# Side-chain requirements of a minibinder against a coral TIR domain protein

The surface covered by the binder is formed mainly by two stretches of the target chain, each a mixture of helix and loop. One is rich in acidic side chains, while the other presents aromatic and aliphatic groups interspersed with further carboxylates. The target is the CD-NTase-associated protein 12/Pycsar effector protein TIR domain-containing protein from Scleractinia, and the sequence considered here may be one domain of it.

Target sequence: MTGPDKSRVVKDQQSCPPTCCFLYTQADKSRCEELRDYLQGKLASLVDIITVDDALAEDSTLEDELFQSRCVLLVYTQDSEKHLQEGTFDFDLDYVLFDGSITKAFLEQDEVVGKVIGIHFGWRPDQWLYDRLPKRIFHVSETLDFKDNPKVAQIVDTIKGIVKKKK

Starting design, a helical minibinder of 85 residues: SSKLLELFKEKLKETIENPESLKLINKKLDEKERNTPDEEAAEFIIRVAKLRSREVYDFLKKVAKEEAERDNLAKVVFEIIEANQ

Modelled complex:
């Protein structure tokens, strides 16, 4: 043990709520931030919804955060599909918001299938995603307020179910 | 120029399969080194490493420490990492 190793810097299960990683690209940033705020309000203190930027601001890596998270929300659009297929990443100025290579590698692991929820806004996901996330892909219509959208309510219930299964 | 950046780019080459992605990130790294203060460039380098993997981030920490006395960018990277732990 060299230097000031704060290994007791968190077993973290007692000082923080479980996390849910919310993955989206710059093209969808505004809508996803609104959805995140809404979901966070409905979920209160049951889960802390974090972004890639939140994860990278701590002494943590995206890979670590995806594996530690209780739930993962993947926004699947034309832009994120391209990044997943090509193994590329999405920049917002100086910030990397999405890493297609790391995210795809994570999604290909069988032990994580149960905690991943797919969200799309009308761009129909590739068939691979439907095969990977059966019954956990939700079309969130852009024409309804979130509070009136039954798919958003289903997302909230699904997150609650995933988070509660480790009680 | 910066030895830290040379070593980091070599590490990234091992982990990024898409040649267009590698070209883009190397270009952005070079632009940061040339055109921004070392603190801003260091923060960008650190975020790229964290995005990739624990292995890449651990490599960056190691090299920054080893090169800090000879490379100002490495010194700043090391200081930022230490401040965040």
């Amino acid at each position: 043990m060299t230097g000031p190793d704060k290994s007791r810097v968190v077993k973290d299960q007692q000082s923080c709520p479980p996390t849910c990683c919310f993955l989206y690209t710059q093209a969808d940033k505004s809508r996803c931030e609104e959805l995140r705020d809404y979901l966070q309000g409905k979920l209160a203190s049951l889960v802390d919804i974090i972004t890639v930027d939140d994860a990278l601001a701590e002494d943590s890596t995206l890979e670590d955060e995806l594996f530690q998270s209780r739930c993962v929300l993947l926004v699947y659009t034309q832009d994120s599909e391209k990044h997943l297929q090509e193994g590329t990443f999405d920049f917002d100025l100086d910030y990397v918001l999405f890493d297609g290579s790391i995210t795809k590698a994570f999604l290909e692991q069988d032990e994580v299938v149960g905690k991943v929820i797919g969200i799309h806004f009308g761009w129909r996901p590739d068939q691979w995603l439907y095969d990977r996330l059966p019954k956990r892909i939700f079309h969130v219509s852009e024409t309804l307020d979130f509070k009136d959208n039954p798919k958003v309510a289903q997302i909230v219930d699904t997150i609650k179910g995933i988070v509660k299964k480790k009680k | 120029s910066s030895k830290l950046l040379e070593l980091f780019k070599e590490k990234l080459k091992e982990t990024i399969e898409n040649p267009e992605s590698l070209k883009l990130i190397n270009k952005k790294l070079d632009e940061k080194e040339r055109n921004t203060p070392d603190e801003e460039a260091a923060e960008f380098i650190i975020r790229v490493a964290k995005l990739r993997s624990r292995e890449v981030y651990d490599f960056l920490k190691k090299v920054a420490k080893e090169e800090a006395e000879r490379d100002n960018l490495a010194k700043v990277v090391f200081e930022i990492i230490e401040a965040n732990q």

All structures are computed, and every effect on binding is a prediction drawn from them rather than a measurement.

In the starting design, binder helix 2 lies against target T88, F89 and F91. Helix 3 spans both stretches, placing its L51 among hydrophobic target residues and its R47 and R52 against target D53 and D99, respectively. Helix 4 follows the target segment from D59 to D64. Each design below applies substitutions to the baseline, meaning the best design up to that point. Residues belong to the binder unless identified as the target's.

## The margins of the aromatic patch and the acidic loop

The binder bearing S21V/S53Y is predicted to engage the target less tightly than the baseline does. In the starting design, S21 rests against target T88 and S53 only grazes target T61 and E63. Both substitutions replace a small polar group with a larger, more hydrophobic one, which may crowd these margins. The variant cannot be placed reliably on the target, however, so its contacts offer no test of that idea.

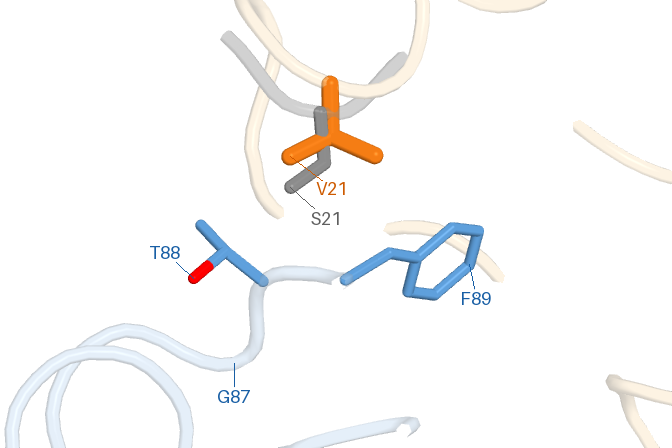
The S21V site near target G87, T88 and F89, with the old side chain in gray, the new one in orange and target residues in blue. Here and below, any dashes link polar atoms that lie close in one sampled model; only those that persist from model to model count as bonds in the text.

For K50T/Q85K, the computed effect on binding is unfavorable. K50 donates hydrogen bonds to the backbone of target L56 and E58 and lies along target L56, while its main chain bonds to that of target L62. Q85 has only a marginal contact with target D59. No dependable arrangement emerges for the variant. Threonine is probably too short to reach the carbonyls that lysine engages, although the two substitutions are not separated.

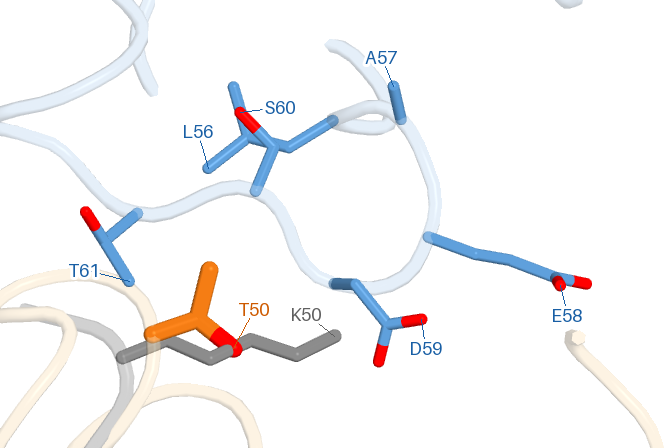
K50T beside the target segment from L56 to T61.

L24F/R52H pushes predicted binding upward, and this design becomes the baseline. F24 lies against target F91, as the leucine does, and H52 forms a hydrogen bond to target D99 in place of the arginine's salt bridge. Elsewhere, the backbone of R54 gains a hydrogen bond to target E63, and K28 loses contact with target F91. A compact imidazole may let the end of helix 3 settle better while still offering the carboxylate a partner, but either substitution could contribute.

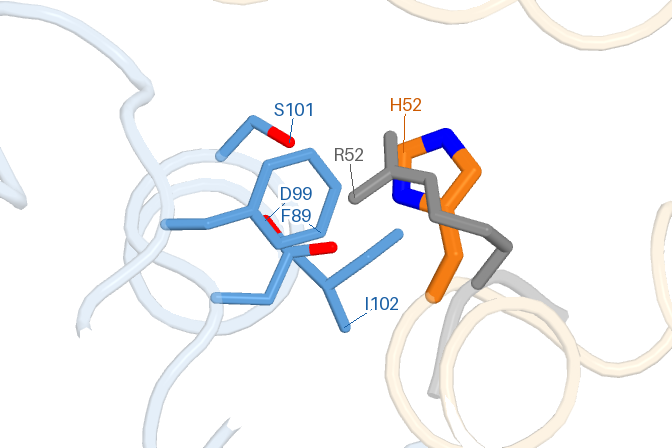
R52H with target F89, D99, S101 and I102.

With R54F/Y57W, the modeled complex is probably far looser than the baseline. R54 forms a salt bridge with target D64, and Y57 bonds to target D59 while resting on target T61. The substitutions remove both a positive charge and a hydroxyl from a face that meets acidic residues. The variant has no well-defined binding mode, but large, mostly nonpolar rings seem poor partners for this segment.

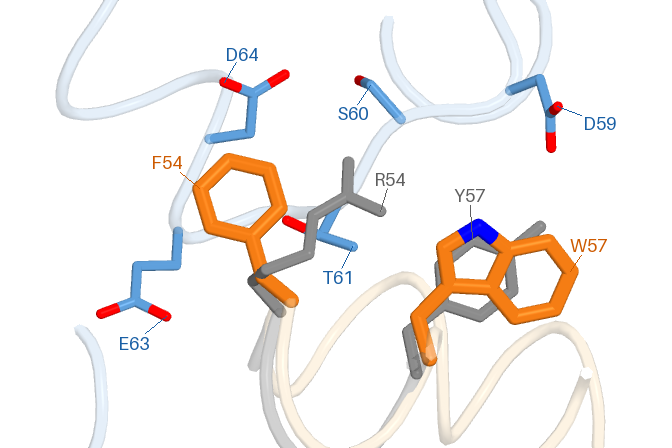
R54F/Y57W with target D59, T61, E63 and D64.

The design carrying H52Q/R70K is expected to hold the target less tightly than the baseline. Q52 leans on target F89 and lacks the histidine's hydrogen bond to target D99, and the bond from the R54 backbone to target E63 also disappears. Position 70 makes no persistent contact with either side chain. The loss therefore more plausibly arises at position 52, where polarity alone appears insufficient without suitable geometry.

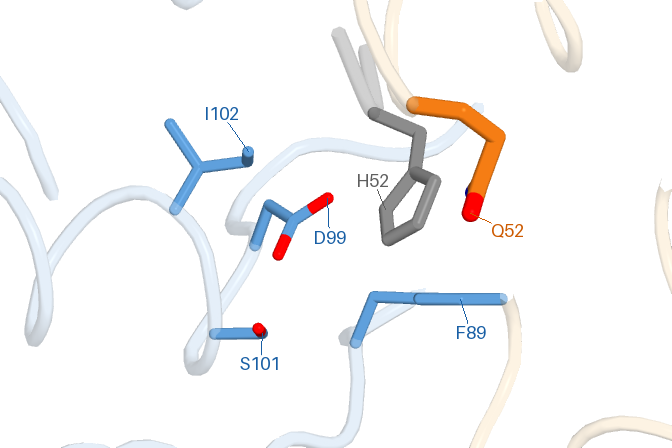
H52Q with target F89, D99, S101 and I102.

## The central pocket and its polar neighbors

The predicted effect of I25V/L51E is strongly unfavorable. In the baseline, I25 covers target F89 and F91, and L51 sits among target L62, F89, V96, L97, F98 and D99. The variant's position on the target is unresolved. Glutamate would bring a carboxylate into a largely nonpolar pocket next to an aspartate, likely incurring both desolvation and repulsion, and the smaller valine may add to the loss.

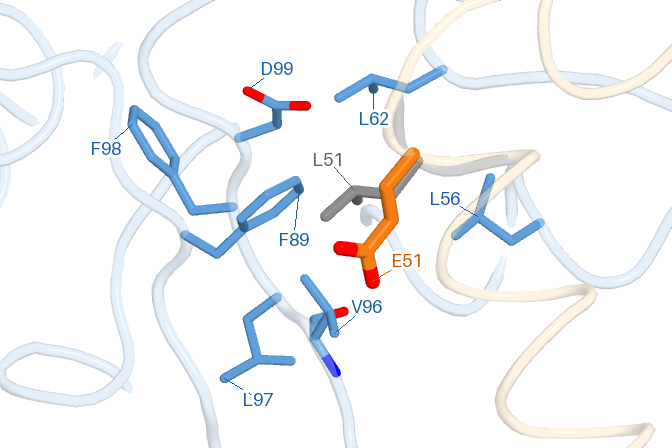
L51E, superimposed on the earlier design's pose, among target L56, L62, F89 and V96 to D99.

K50M/R54E drives computed binding sharply downward. Methionine resembles the aliphatic stem of lysine but cannot donate its hydrogen bonds to the backbone of target L56 and E58. Glutamate at position 54 would face target D64 with a like charge where the baseline has a salt bridge. No reliable complex is obtained, so a loss of electrostatic complementarity remains an inference.

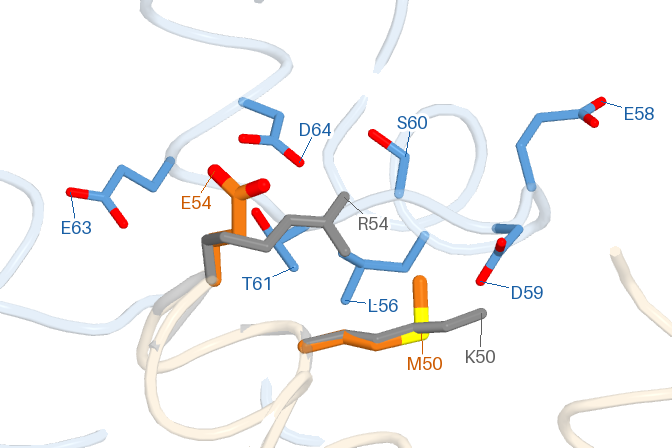
K50M/R54E, superimposed on the earlier design's pose, with target L56, E58, D59, E63 and D64.

R54N/Q85S yields a complex that the prediction marks as probably looser than the baseline. N54 forms hydrogen bonds to target T61 and D64, rests against target T61 and preserves the backbone bond to target E63. S85, like the glutamine, scarcely reaches target D59. The main loss is the salt bridge to target D64, suggesting that neutral hydrogen bonds do not fully replace a positive charge here.

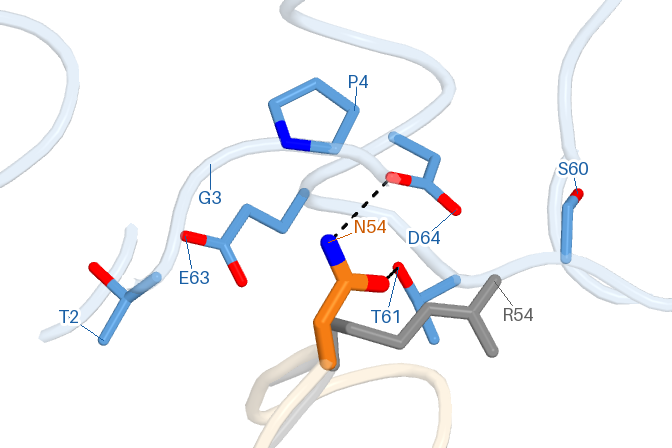
R54N with target S60, T61, E63 and D64.

The binder bearing L51R/F78L is modeled as engaging the target less tightly than the baseline. R51 bonds to the backbone of target V52 and lies against target V52, Y95 and V96, abandoning most of the leucine's partners. R54 gains interactions with target D59 and T61, but K50 loses its bond to the target L56 backbone and Y57 its bond to target D59. Since position 78 has no stable target contact in either design, poorer filling of the pocket is the likelier cause, although an effect on the binder's fold is possible.

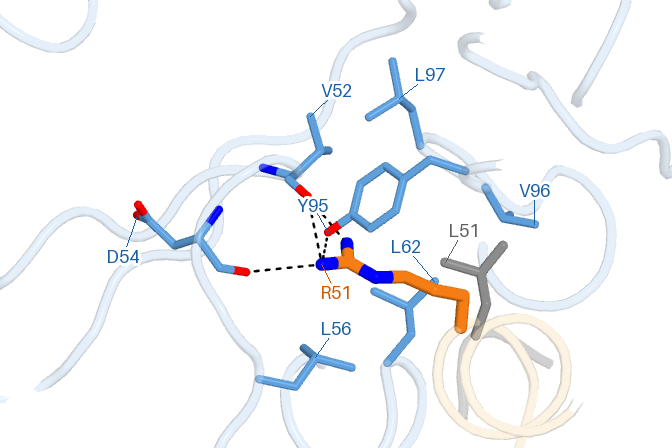
L51R with target V52, L56, L62, Y95, V96 and L97.

For L51K/R54Y, the predicted consequence is highly unfavorable. Lysine would put a charge into the pocket lined by target L62, F89 and V96, while tyrosine removes the charge that pairs with target D64. Either mismatch could be responsible, and the variant's placement is too uncertain to distinguish them.

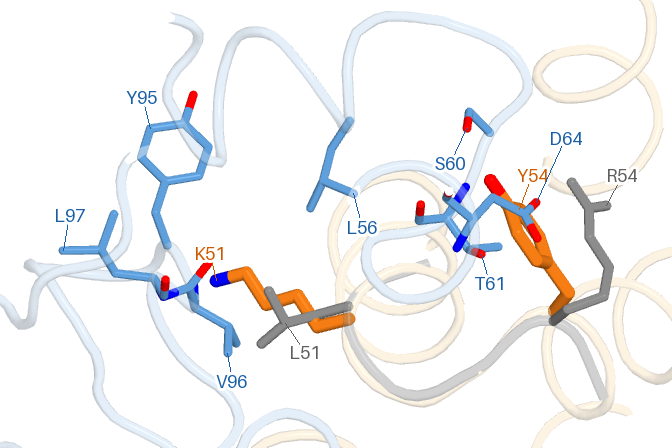
L51K/R54Y, superimposed on the earlier design's pose, with target L56, T61, D64 and Y95 to L97.

K32R/L51I moves predicted binding upward, and both substitutions join L24F/R52H in the baseline. R32 forms a salt bridge with target D94, whereas K32 has no persistent contact in the preceding baseline. I51 retains target V96, L97 and D99 as neighbors, gains target L56 and gives up target L62, F89 and F98. R54 also settles against target T61. Isoleucine keeps the volume and hydrophobicity of leucine but branches closer to the backbone, a shape that may suit the pocket better. This comparison alone cannot apportion the gain.

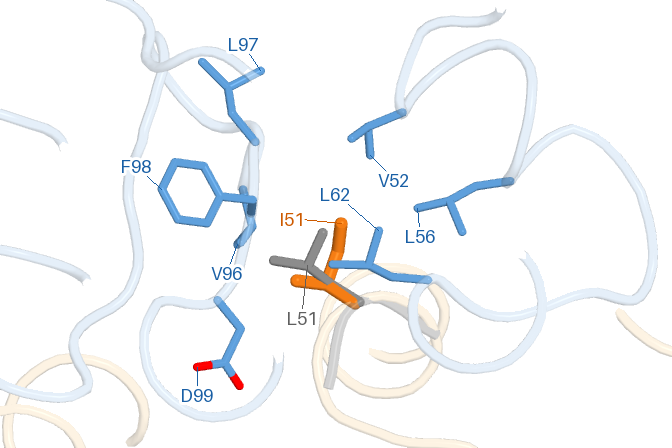
L51I among target V52, L56, L62 and V96 to D99.

## Helices 2 and 3 across the target surface

With I25L/R47K, the computed complex is probably much looser than the baseline. K47 still lies against target L56 and Y95, but lacks the arginine's salt bridge to target D53 and hydrogen bond to the target V96 backbone. L25 keeps target F91 and loses target F89. In addition, S21 shifts from target T88 to F89, F44 leaves target F91, and K61 loses a salt bridge to target D59. Seemingly conservative changes thus have broad effects, perhaps because lysine cannot bridge separate acceptors as the wide guanidinium group does.

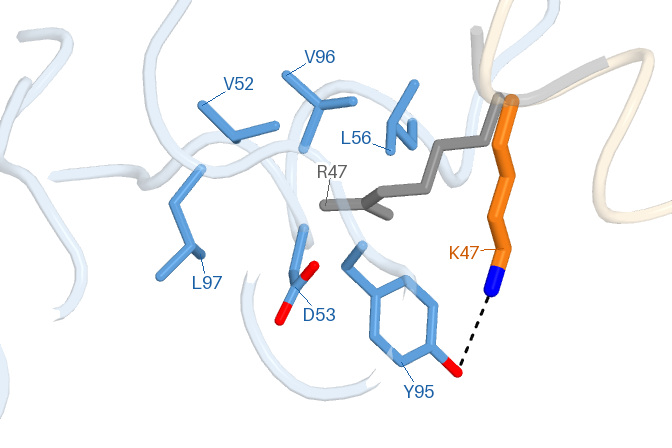
R47K with target D53, L56, Y95 and V96.

The design carrying S21F/K50Q is predicted to engage the target far less tightly than the baseline. F21 touches target T88 and F89 but forfeits the serine's hydrogen bond to the target G87 backbone. Q50 keeps the interactions with target L56 and L62, and bonds to the backbone of target S60 instead of E58. V48 gains contact with target F89, and Y57 replaces Q85 in packing against target D59. These exchanges do not readily explain so large a loss, although removing a positive charge beside the acidic loop may contribute.

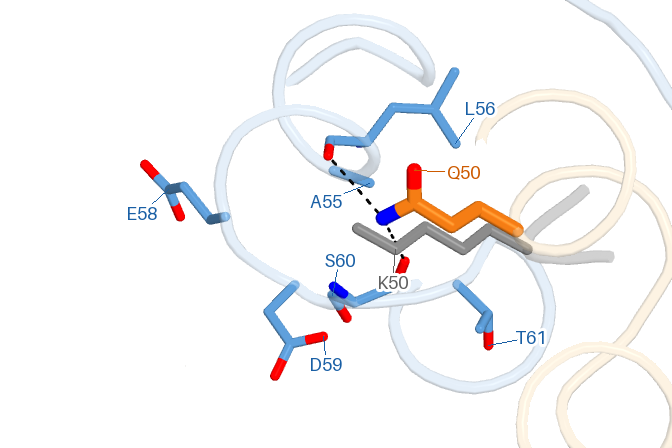
K50Q with target L56, E58, D59, S60 and T61.

The modeled effect of F24L/R32K is favorable, and the design becomes the baseline. Both substitutions restore starting residues, leaving only L51I/R52H. L24 makes less contact with target F91 than the phenylalanine does, while K32 keeps the salt bridge to target D94 and also lies against it. R47 gains packing with target V96 and V48 with target F91, although S21 loses its bond to target G87. The smaller residues may allow helix 3 to seat more closely; in any case, F24 and R32 are not needed to sustain the predicted improvement.

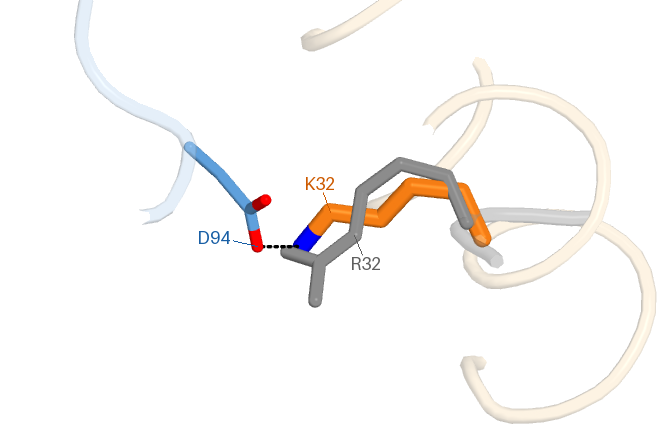
R32K beside target D94.

F44R/R47M sends predicted binding steeply downward. In the baseline, F44 rests on target F91 and D94, and R47 pairs with target D53, bonds to target Y95 and the V96 backbone, and packs against the surrounding side chains. Methionine cannot reproduce those polar interactions, and arginine at position 44 removes an aromatic surface. The variant lacks a trustworthy bound structure, but moving the charge roughly one helical turn apparently does not compensate.

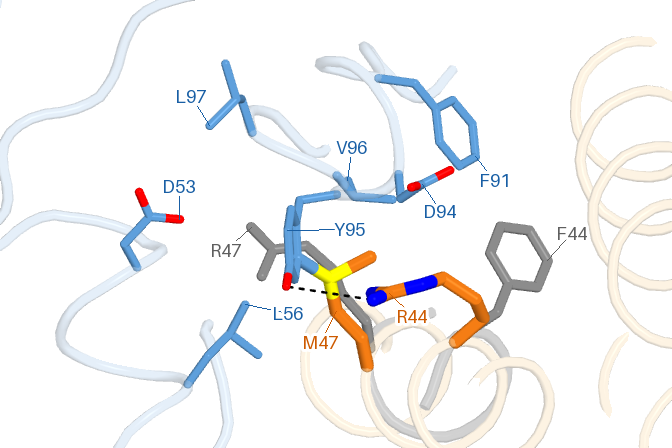
F44R/R47M with target D53, L56, F91, D94, Y95 and V96.

## The charged flanks and the pocket between them

K28N/R54N gives a complex predicted to be probably far looser than the baseline. Here K28 lies across target F91, bonds to the target L93 backbone and forms a salt bridge with target D94, while R54 pairs with target D64 on the other flank. No convincing orientation is found for the variant. Short, neutral asparagines would forfeit both salt bridges, which may explain a larger loss than with R54N/Q85S, though the baselines differ.

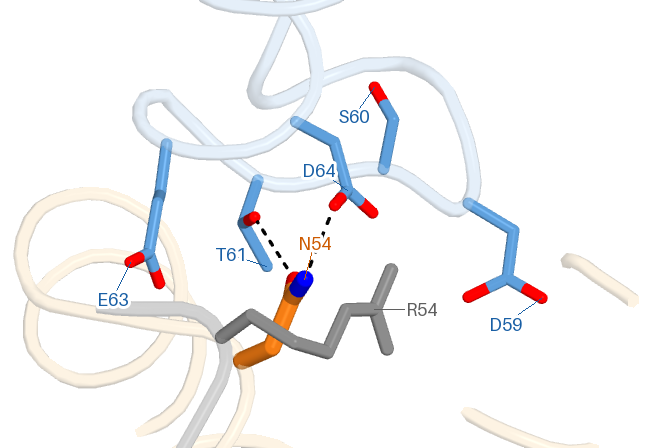
R54N with target D59, S60, T61, E63 and D64.

The binder bearing I25V/I51F is computed to hold the target much less tightly than the baseline. V25 retains contact with target F89 and F91. F51 keeps target L56, V96 and L97 and reaches target V52, but loses target F89 and D99. New contacts appear between H52 and target I102, and between R54 and target D59 and D64. The ring may be too large for the pocket and displace its neighbors, while valine may cover the aromatic patch less fully.

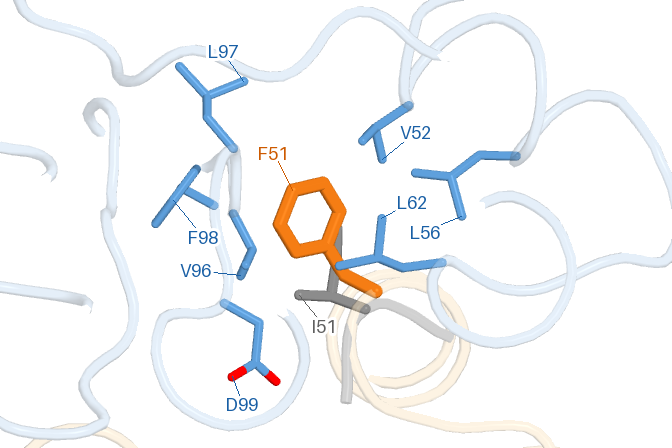
I51F among target V52, L56, L62 and V96 to D99.

For R54Y/Y57H, the expected effect on binding is strongly unfavorable. Tyrosine cannot maintain the salt bridge from position 54 to target D64, and the shorter histidine may not reproduce the contacts of Y57 with target D59 and T61. The new contacts cannot be assigned with confidence, but the result agrees with the other designs that place an aromatic residue at position 54.

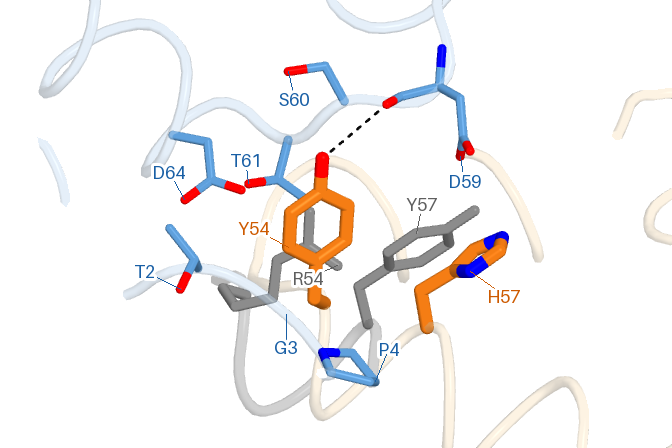
R54Y/Y57H with target D59, S60, T61 and D64.

## The interface as a whole

The best design overall is the one produced by F24L/R32K, with the sequence: SSKLLELFKEKLKETIENPESLKLINKKLDEKERNTPDEEAAEFIIRVAKIHSREVYDFLKKVAKEEAERDNLAKVVFEIIEANQ

It differs from the starting design only by L51I/R52H, yet its predicted binding is far better and its interface is modeled with confidence. The gain belongs to these adjacent substitutions together, since neither is examined alone.

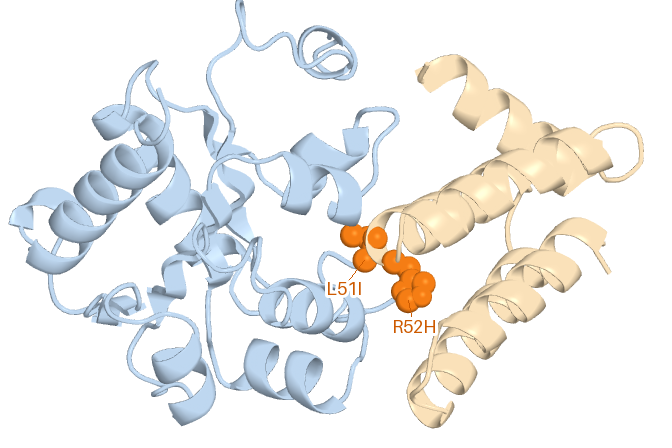
The whole final complex, with the target in pale blue, the binder in pale orange and the side chains changed by L51I/R52H as orange spheres.

The predictions favor a closely fitted hydrophobic center. At position 51 this means a medium-sized aliphatic residue, preferably isoleucine, against target L56, F89, V96 and L97, with histidine at position 52 bonding to target D99. I16, I25, F44 and V48 supply nonpolar cover for target F89 and F91, whereas position 24 needs no aromatic ring.

Around this center, the predictions favor long, positively charged hydrogen-bond donors: R47 for target D53 and the V96 backbone, K50 for the carbonyls of target L56 and E58, R54 for target D64, and K28 and K32 for target D94. Y57 and K61 complement target D59. Because the substitutions come in pairs, each individual preference is an inference. Taken together, the predictions argue against a charged or aromatic residue at position 51, against neutralizing or reversing the charges at positions 47, 50 and 54, and against assuming that a similar side chain, such as lysine at position 47 or leucine or valine at position 25, will serve equally well.